Q: The target is UPF0102 protein Tph_c10340, from the Terrabacteria group.

Target sequence: MGSARSVGLRGEELALSFLSRLGYHLLEKNYRCRLGEIDLIMKDGQNLVFIEVKTRRSDSYGAPQEAVGPLKQAKIRKLARYYLMTKGIREQQVRFDVVAIRFGGGKYHIEHLKGVF

Starting nanobody: EVQLVESGGGVVQPGGSLRLSCAASGFTDRYDIYYWYRQAAGIERELIASIVVYGVSRYADSVKGRFTISRDNSENTMYLQMNSLRAEDTGLYYCVKFDILRGSPEVTEEDVHWGQGTLVTVSS

Predicted complex (target, then binder):
């Protein structure tokens, strides 16, 4: 019988559903441009939120590996500026989040790291 | 208690079409994730489609372009439109619902619900 692990659930699907239930509104999924890509772009109240989804099947949650490194952070910030420019958006509060999802023991653990850079 | 009732299965010729329905009752939420699985005799279950909020969907390569998953949030009903059916599509089709708990950092196997399945037979 299918467990949550065995149903082939993708972290992006889980993150999208989880955040939407918390009141976030989806603007873009799998946004790509010449500067890179970002998993989700959503609105949380007045904040335009750029979201990186990380999925792991390890028990080693809490390791520094879940952080987004300085180079990736710089790329995401540049991508965010590009996005705002292409949409003609001005005077917008932005936020950069990570949703970390781990699978273990037939369970999902979702950690939403708000404003981590 | 969550119950999923699949319907719409039957016998169809190759090249034909069927529309499967999955009606959910009990605790339901528009943010829940729905899946269609299928199982042919002697084969492990195959995830063939998923749908989340905003109609965001994903398909297995084996059905991409031929099958369409959709959801009617007002009636808590999920659908699978199956076109250009092939003999290889024969099997028992299951609706699966994954409950997302608001604000919860942990989701367990009790949040996964399976229907009993509806049989699809593609034969000449």
């Amino acid at each position: 019988m299918g467990s949550a692990r065995s149903v082939g659930l993708r972290g992006e699907e889980l993150a999208l559903s989880f955040l939407s239930r918390l009141g976030y509104h989806l603007l873009e999924k799998n946004y790509r441009c010449r500067l890179g890509e970002i998993d989700l772009i959503m609105k949380d109240g007045q904040n335009l939120v750029f979201i990186e989804v990380k999925t792991r099947r390890s028990d080693s949650y809490g390791a520094p590996q879940e952080a987004v490194g300085p180079l990736k952070q710089a790329k995401i910030r540049k991508l965010a500026r590009y996005y705002l420019m292409t949409k003609g958006i001005r005077e917008q509060q932005v936020r950069f989040d990570v949703v970390a999802i781990r699978f273990g023991g037939g369970k999902y653990h979702i950690e939403h790291l708000k404003g981590v850079f | 208690e969550v119950q999923l009732v699949e319907s719409g299965g039957g016998v169809v010729q190759p090249g034909g079409s069927l529309r499967l329905s999955c009606a959910a009752s009990g605790f339901t939420d528009r943010y829940d994730i729905y899946y269609w699985y299928r199982q042919a005799a002697g084969i492990e279950r195959e995830l063939i489609a998923s749908i989340v909020v905003y109609g965001v969907s994903r398909y297995a390569d084996s059905v991409k372009g031929r099958f369409t998953i959709s959801r009617d949030n007002s009636e808590n009903t999920m659908y699978l439109q199956m076109n250009s059916l092939r003999a290889e599509d024969t099997g028992l089709y299951y609706c699966v619902k994954f409950d997302i708990l608001r604000g919860s950092p942990e989701v367990t196997e009790e949040d996964v619900h399976w229907g009993q399945g509806t049989l699809v037979t593609v034969s000449s």

All structures and binding outcomes here are predicted by computation, not measured.

The first step is V52A, in the binder's CDR2, where Val52 rests against the target's Glu13 and Leu16. What happens?

A: Predicted binding is weaker, so the start remains the parent sequence. No reliable binding arrangement emerges; alanine may be too small to fill the space.

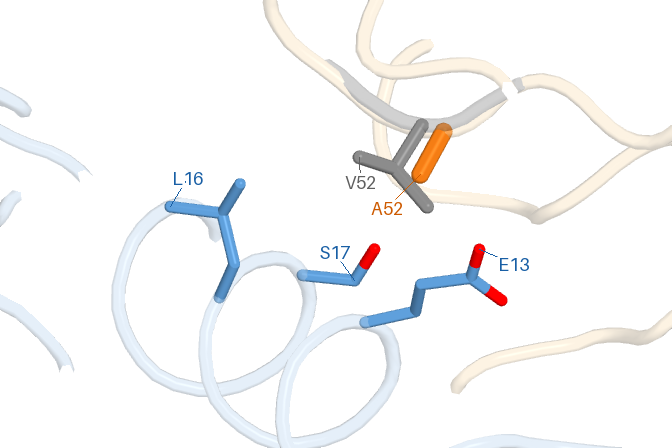
V52A near target Glu13, Leu16 and Ser17, with the old side chain gray, the new one orange and target residues blue. Only one of the repeated predictions is pictured each time, with dashes for its possible hydrogen bonds; the text counts only contacts that most of the models share.

Q: In CDR1, Asp29 lies against the target's Arg21 and forms a salt bridge with it. What does D29T do?

A: It is predicted to boost binding and joins the parent sequence. Thr29 only grazes Arg21, but binder Tyr35 and Tyr37 gain hydrogen bonds to target Glu13 and the Gly8 backbone, respectively. Binder Arg58 loses its bond to Gly8, and binder Trp114 leaves target Met1. A small resettling may explain the gain.

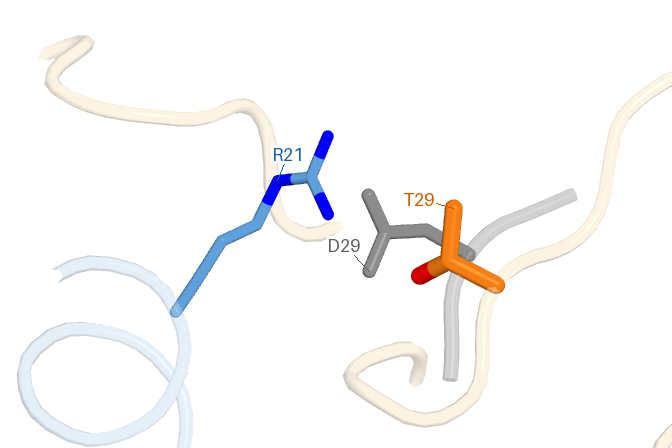
D29T beside target Arg21.

Q: CDR1's Tyr31 covers target Ser20 and Arg21, and its backbone hydrogen-bonds to Ser17. How about Y31D?

A: Predicted binding is much weaker, and the binder cannot be placed with confidence. Short, charged aspartate probably cannot replace the ring's broad surface.

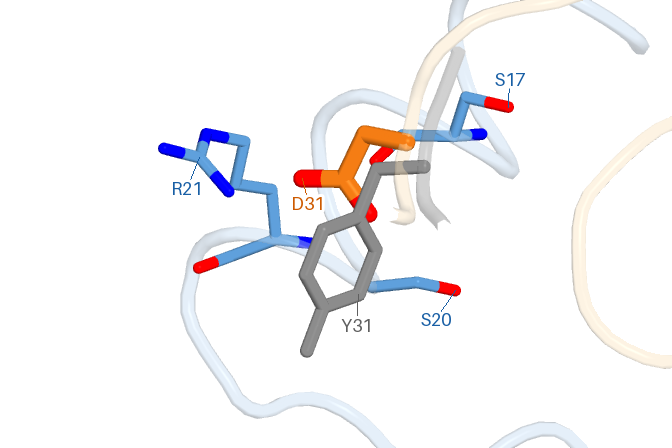
Y31D laid onto the parent's pose, with target Ser17, Ser20 and Arg21.

Q: Ser50 in CDR2 hydrogen-bonds to target Glu13. What comes of S50H?

A: The mutation is expected to reduce affinity. The binder docks differently, with His50 touching and hydrogen-bonding to target Tyr82. Histidine may be too bulky for the original spot.

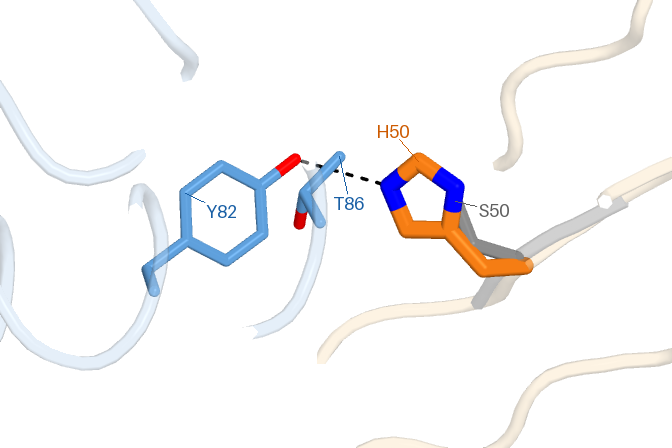
S50H with the old binder laid onto the new pose, near target Tyr82 and Thr86.

Q: CDR1's Tyr35 touches target Leu9 and hydrogen-bonds to Glu13. What about Y35W?

A: Predicted binding is essentially unchanged, so tyrosine stays. Trp35 contacts target Val7 and Leu9 and bonds to the Val7 backbone instead of Glu13, perhaps an even trade.

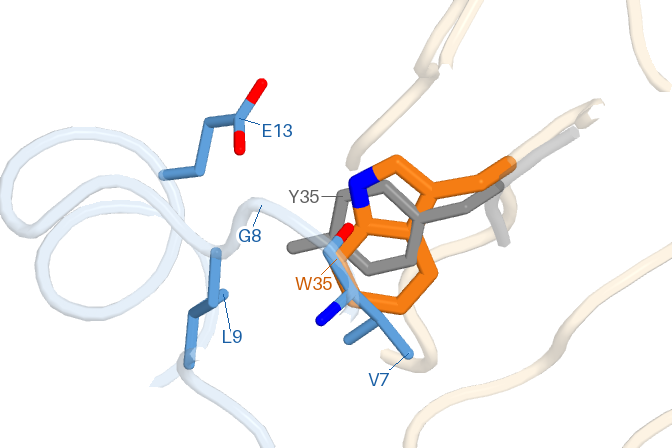
Y35W among target Val7, Gly8, Leu9 and Glu13.

Q: Ile33, also in CDR1, sits against target Glu13 and Ser17. How does I33P fare?

A: It is predicted to be harmful. Pro33 keeps only the Ser17 contact, probably because it has less reach, and it may also strain the loop.

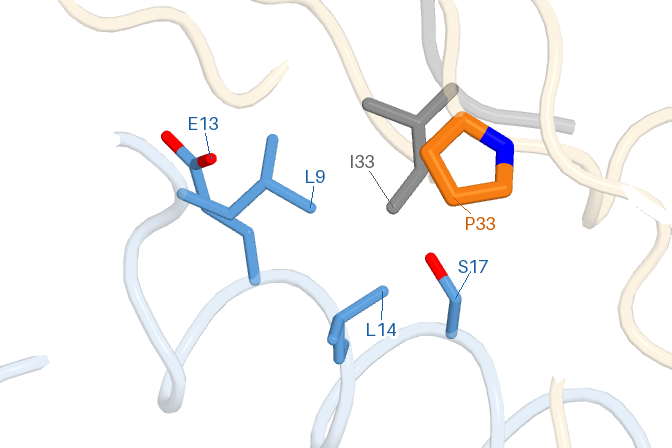
I33P with target Leu9, Glu13, Leu14 and Ser17.

Q: Leu101 in CDR3 just brushes target Arg21. What follows from L101D?

A: Predicted binding is reduced. Asp101 forms no salt bridge and still hardly meets Arg21. Binder Thr29 gains a hydrogen bond to that arginine, but binder Tyr35 and Tyr37 lose theirs to target Glu13 and Gly8, which may account for the decline.

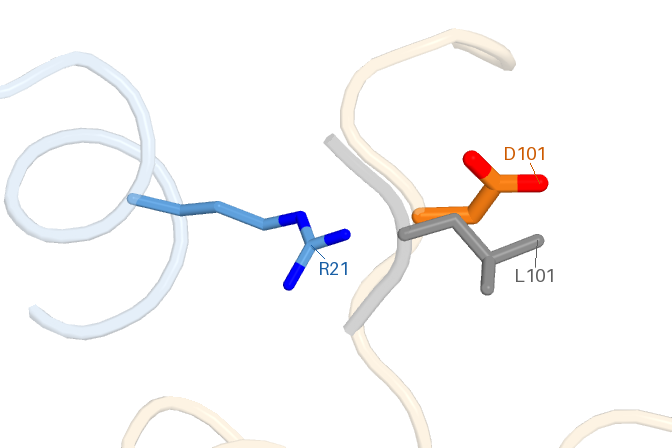
L101D beside target Arg21.

Q: CDR2's Val53 nestles against target Leu16 and Ser20. What does V53Y bring?

A: This step is predicted to diminish binding greatly. Tyr53 keeps Ser20 but loses Leu16, and binder Tyr35 loses its bond to target Glu13. The large ring probably fits poorly against this helix.

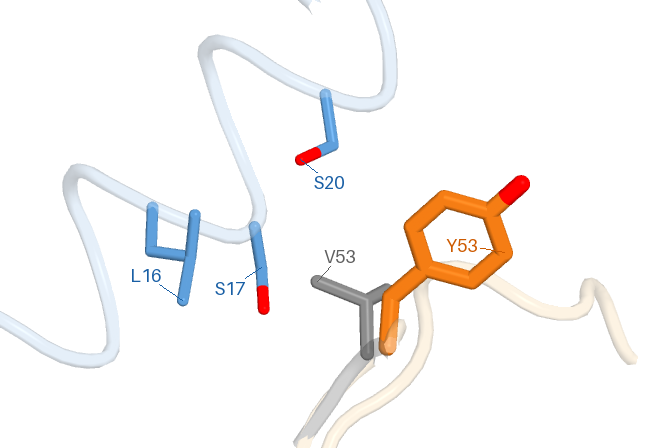
V53Y with target Leu16, Ser17 and Ser20.

Q: Its neighbor Tyr54 touches target Leu16 and Leu26 and hydrogen-bonds to the backbones of Tyr24 and Leu26. And Y54R?

A: Predicted binding is far weaker, with no dependable model of the complex. Flexible, charged arginine is likely a poor substitute for a ring lying on two leucines.

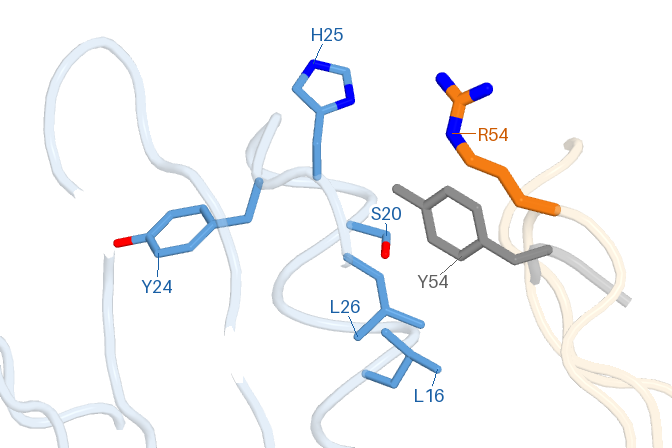
Y54R with target Leu16, Tyr24, His25 and Leu26.

Q: Glu106 in CDR3 forms a salt bridge with target Lys107. What is the effect of E106K?

A: It is expected to reduce affinity sharply, and the binder's placement becomes uncertain. Reversing the charge probably turns attraction into repulsion.

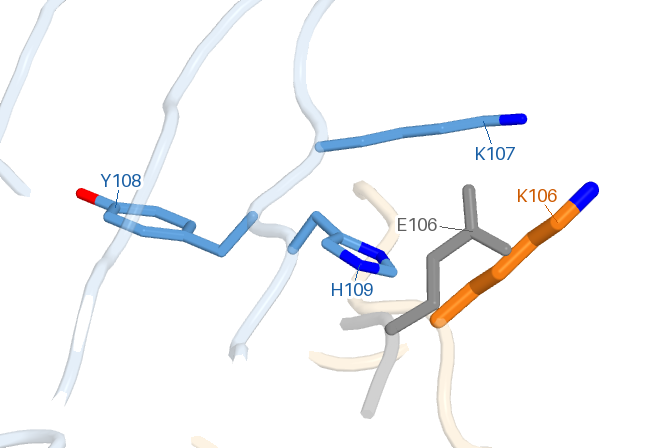
E106K laid onto the parent's pose, with target Lys107, Tyr108 and His109.

Q: CDR3's Phe98 leans on target Leu9. How does F98V compare?

A: Predicted binding is stronger, and the mutation joins D29T in the parent sequence. Val98 still reaches Leu9, while binder Ile33 gains contact with target Leu14. The smaller side chain may let its neighbors settle closer.

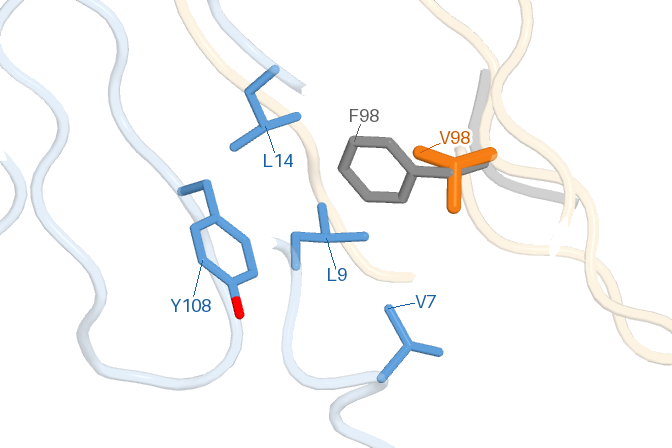
F98V among target Val7, Leu9, Leu14 and Tyr108.

Q: In this parent sequence, binder Tyr35 lies against target Val7 and Leu9. What about Y35F?

A: It is predicted to be helpful and is carried forward. Phe35 spans target Val7, Gly8 and Leu9. Binder Leu47 now touches Gly8, binder Arg58 bonds to that glycine's backbone, and binder Ile33 shifts from Leu14 to Leu9, though binder Val98 and Trp114 lose contacts with this loop. Without its hydroxyl, the ring may suit this nonpolar stretch better.

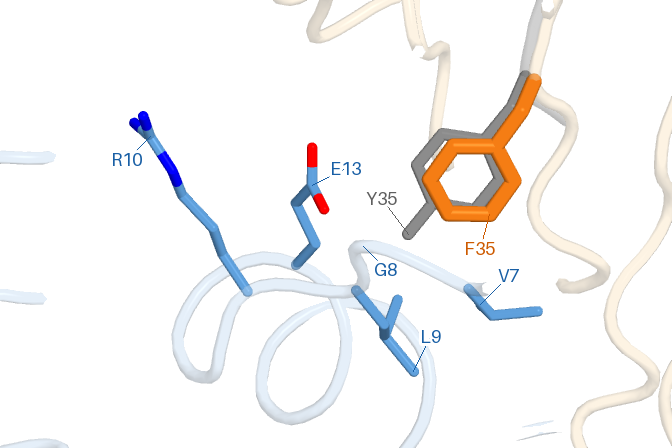
Y35F with target Val7, Gly8, Leu9 and Glu13.

Q: Binder Tyr31 still covers target Ser20 and Arg21, with its backbone bonded to Ser17. What does Y31F do?

A: It is predicted to be harmless but offers no clear gain, so tyrosine stays. Phe31 makes the same contacts. Together with Y31D, this suggests the ring matters and the hydroxyl is dispensable.

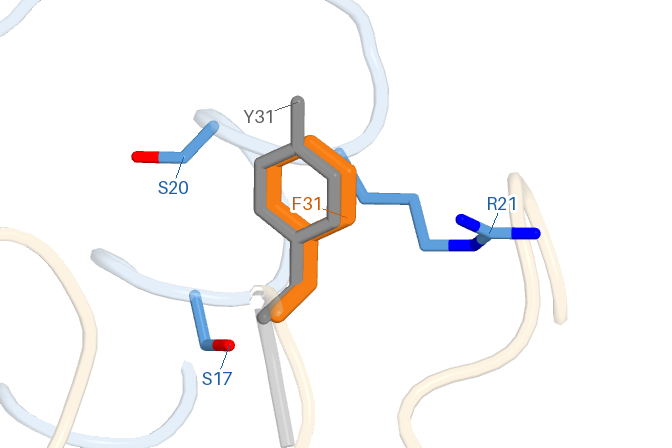
Y31F with target Ser17, Ser20 and Arg21.

Q: Ser104 in CDR3 only skims target Phe18 and Ile110. How about S104I?

A: Predicted binding is about the same, and the parent sequence stands. Binder Thr29 and Pro105 pick up contacts with target Arg21 and Ile110, respectively, but Ile104 itself scarcely reaches Phe18 and is probably too peripheral to matter.

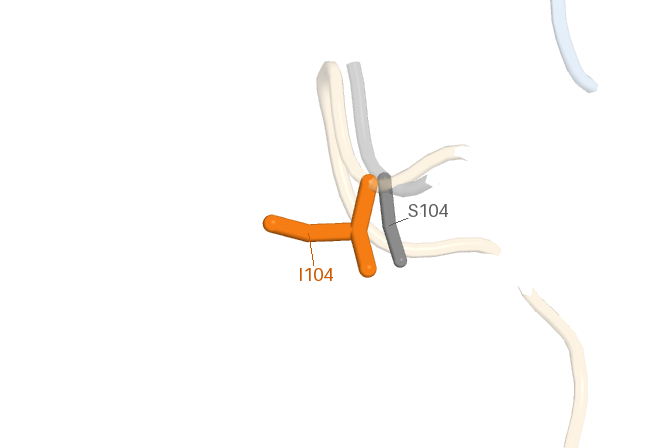
S104I, with no target residue close enough to draw.

Q: Binder Val52 now rests against target Glu13. What happens with V52K?

A: Predicted binding is greatly reduced, and no convincing complex appears despite the opposite charges. Since alanine also loses ground, the site probably favors a nonpolar side chain of about valine's size.

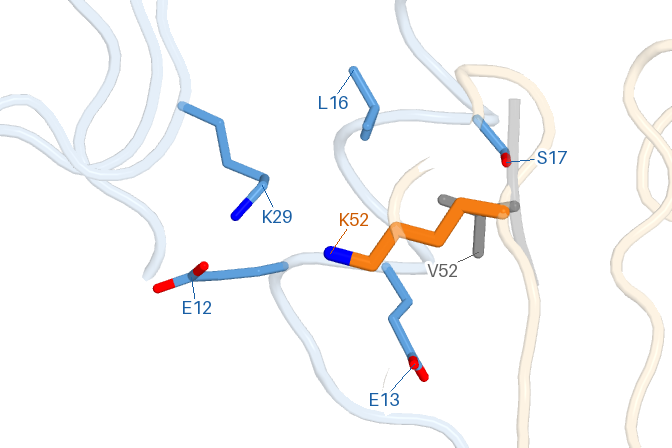
V52K laid onto the parent's pose, with target Glu12, Glu13, Leu16 and Lys29.

Q: Which design comes out best overall?

A: The one carrying D29T, F98V and Y35F. Its predicted binding is much stronger than the start's, and its interface is modelled with confidence.

Final sequence: EVQLVESGGGVVQPGGSLRLSCAASGFTTRYDIYFWYRQAAGIERELIASIVVYGVSRYADSVKGRFTISRDNSENTMYLQMNSLRAEDTGLYYCVKVDILRGSPEVTEEDVHWGQGTLVTVSS

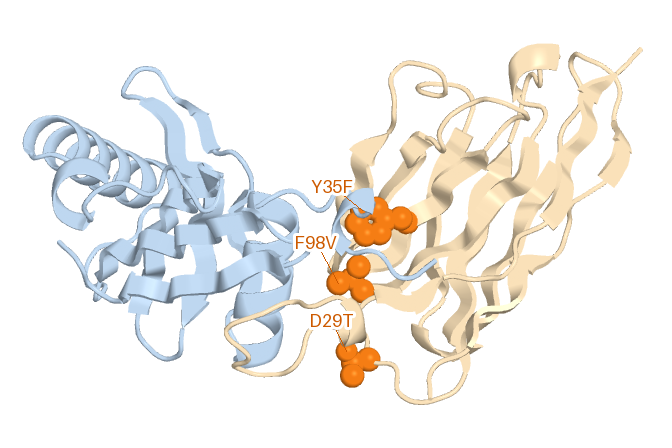
The final complex, target pale blue and binder pale orange, with side chains that differ from the start as orange spheres.

Q: What does this target want from a binder?

A: The predictions favor aromatic rings at binder positions 31, 35 and 54: tyrosine or phenylalanine over target Ser20 and Arg21, phenylalanine on the Val7 to Leu9 loop, and tyrosine against Leu16 and Leu26. Along the target helix from Glu13 to Ser20, they favor the binder's branched, nonpolar Ile33, Val52 and Val53, with its small Ser50 and charged Arg58 engaging Glu13.

Elsewhere in the binder, they prefer threonine to aspartate at 29 and valine to phenylalanine at 98. They also favor keeping Glu106 over lysine, although its salt bridge is absent from the final model, where binder Pro105 and Val107 pair backbone to backbone with target Ile110 and Tyr108. They argue against bulk at binder positions 50 and 53, alanine or lysine at 52, proline at 33, aspartate at 31 or 101, and arginine at 54. A nearby opposite charge on the target is not enough reason to give up a nonpolar side chain.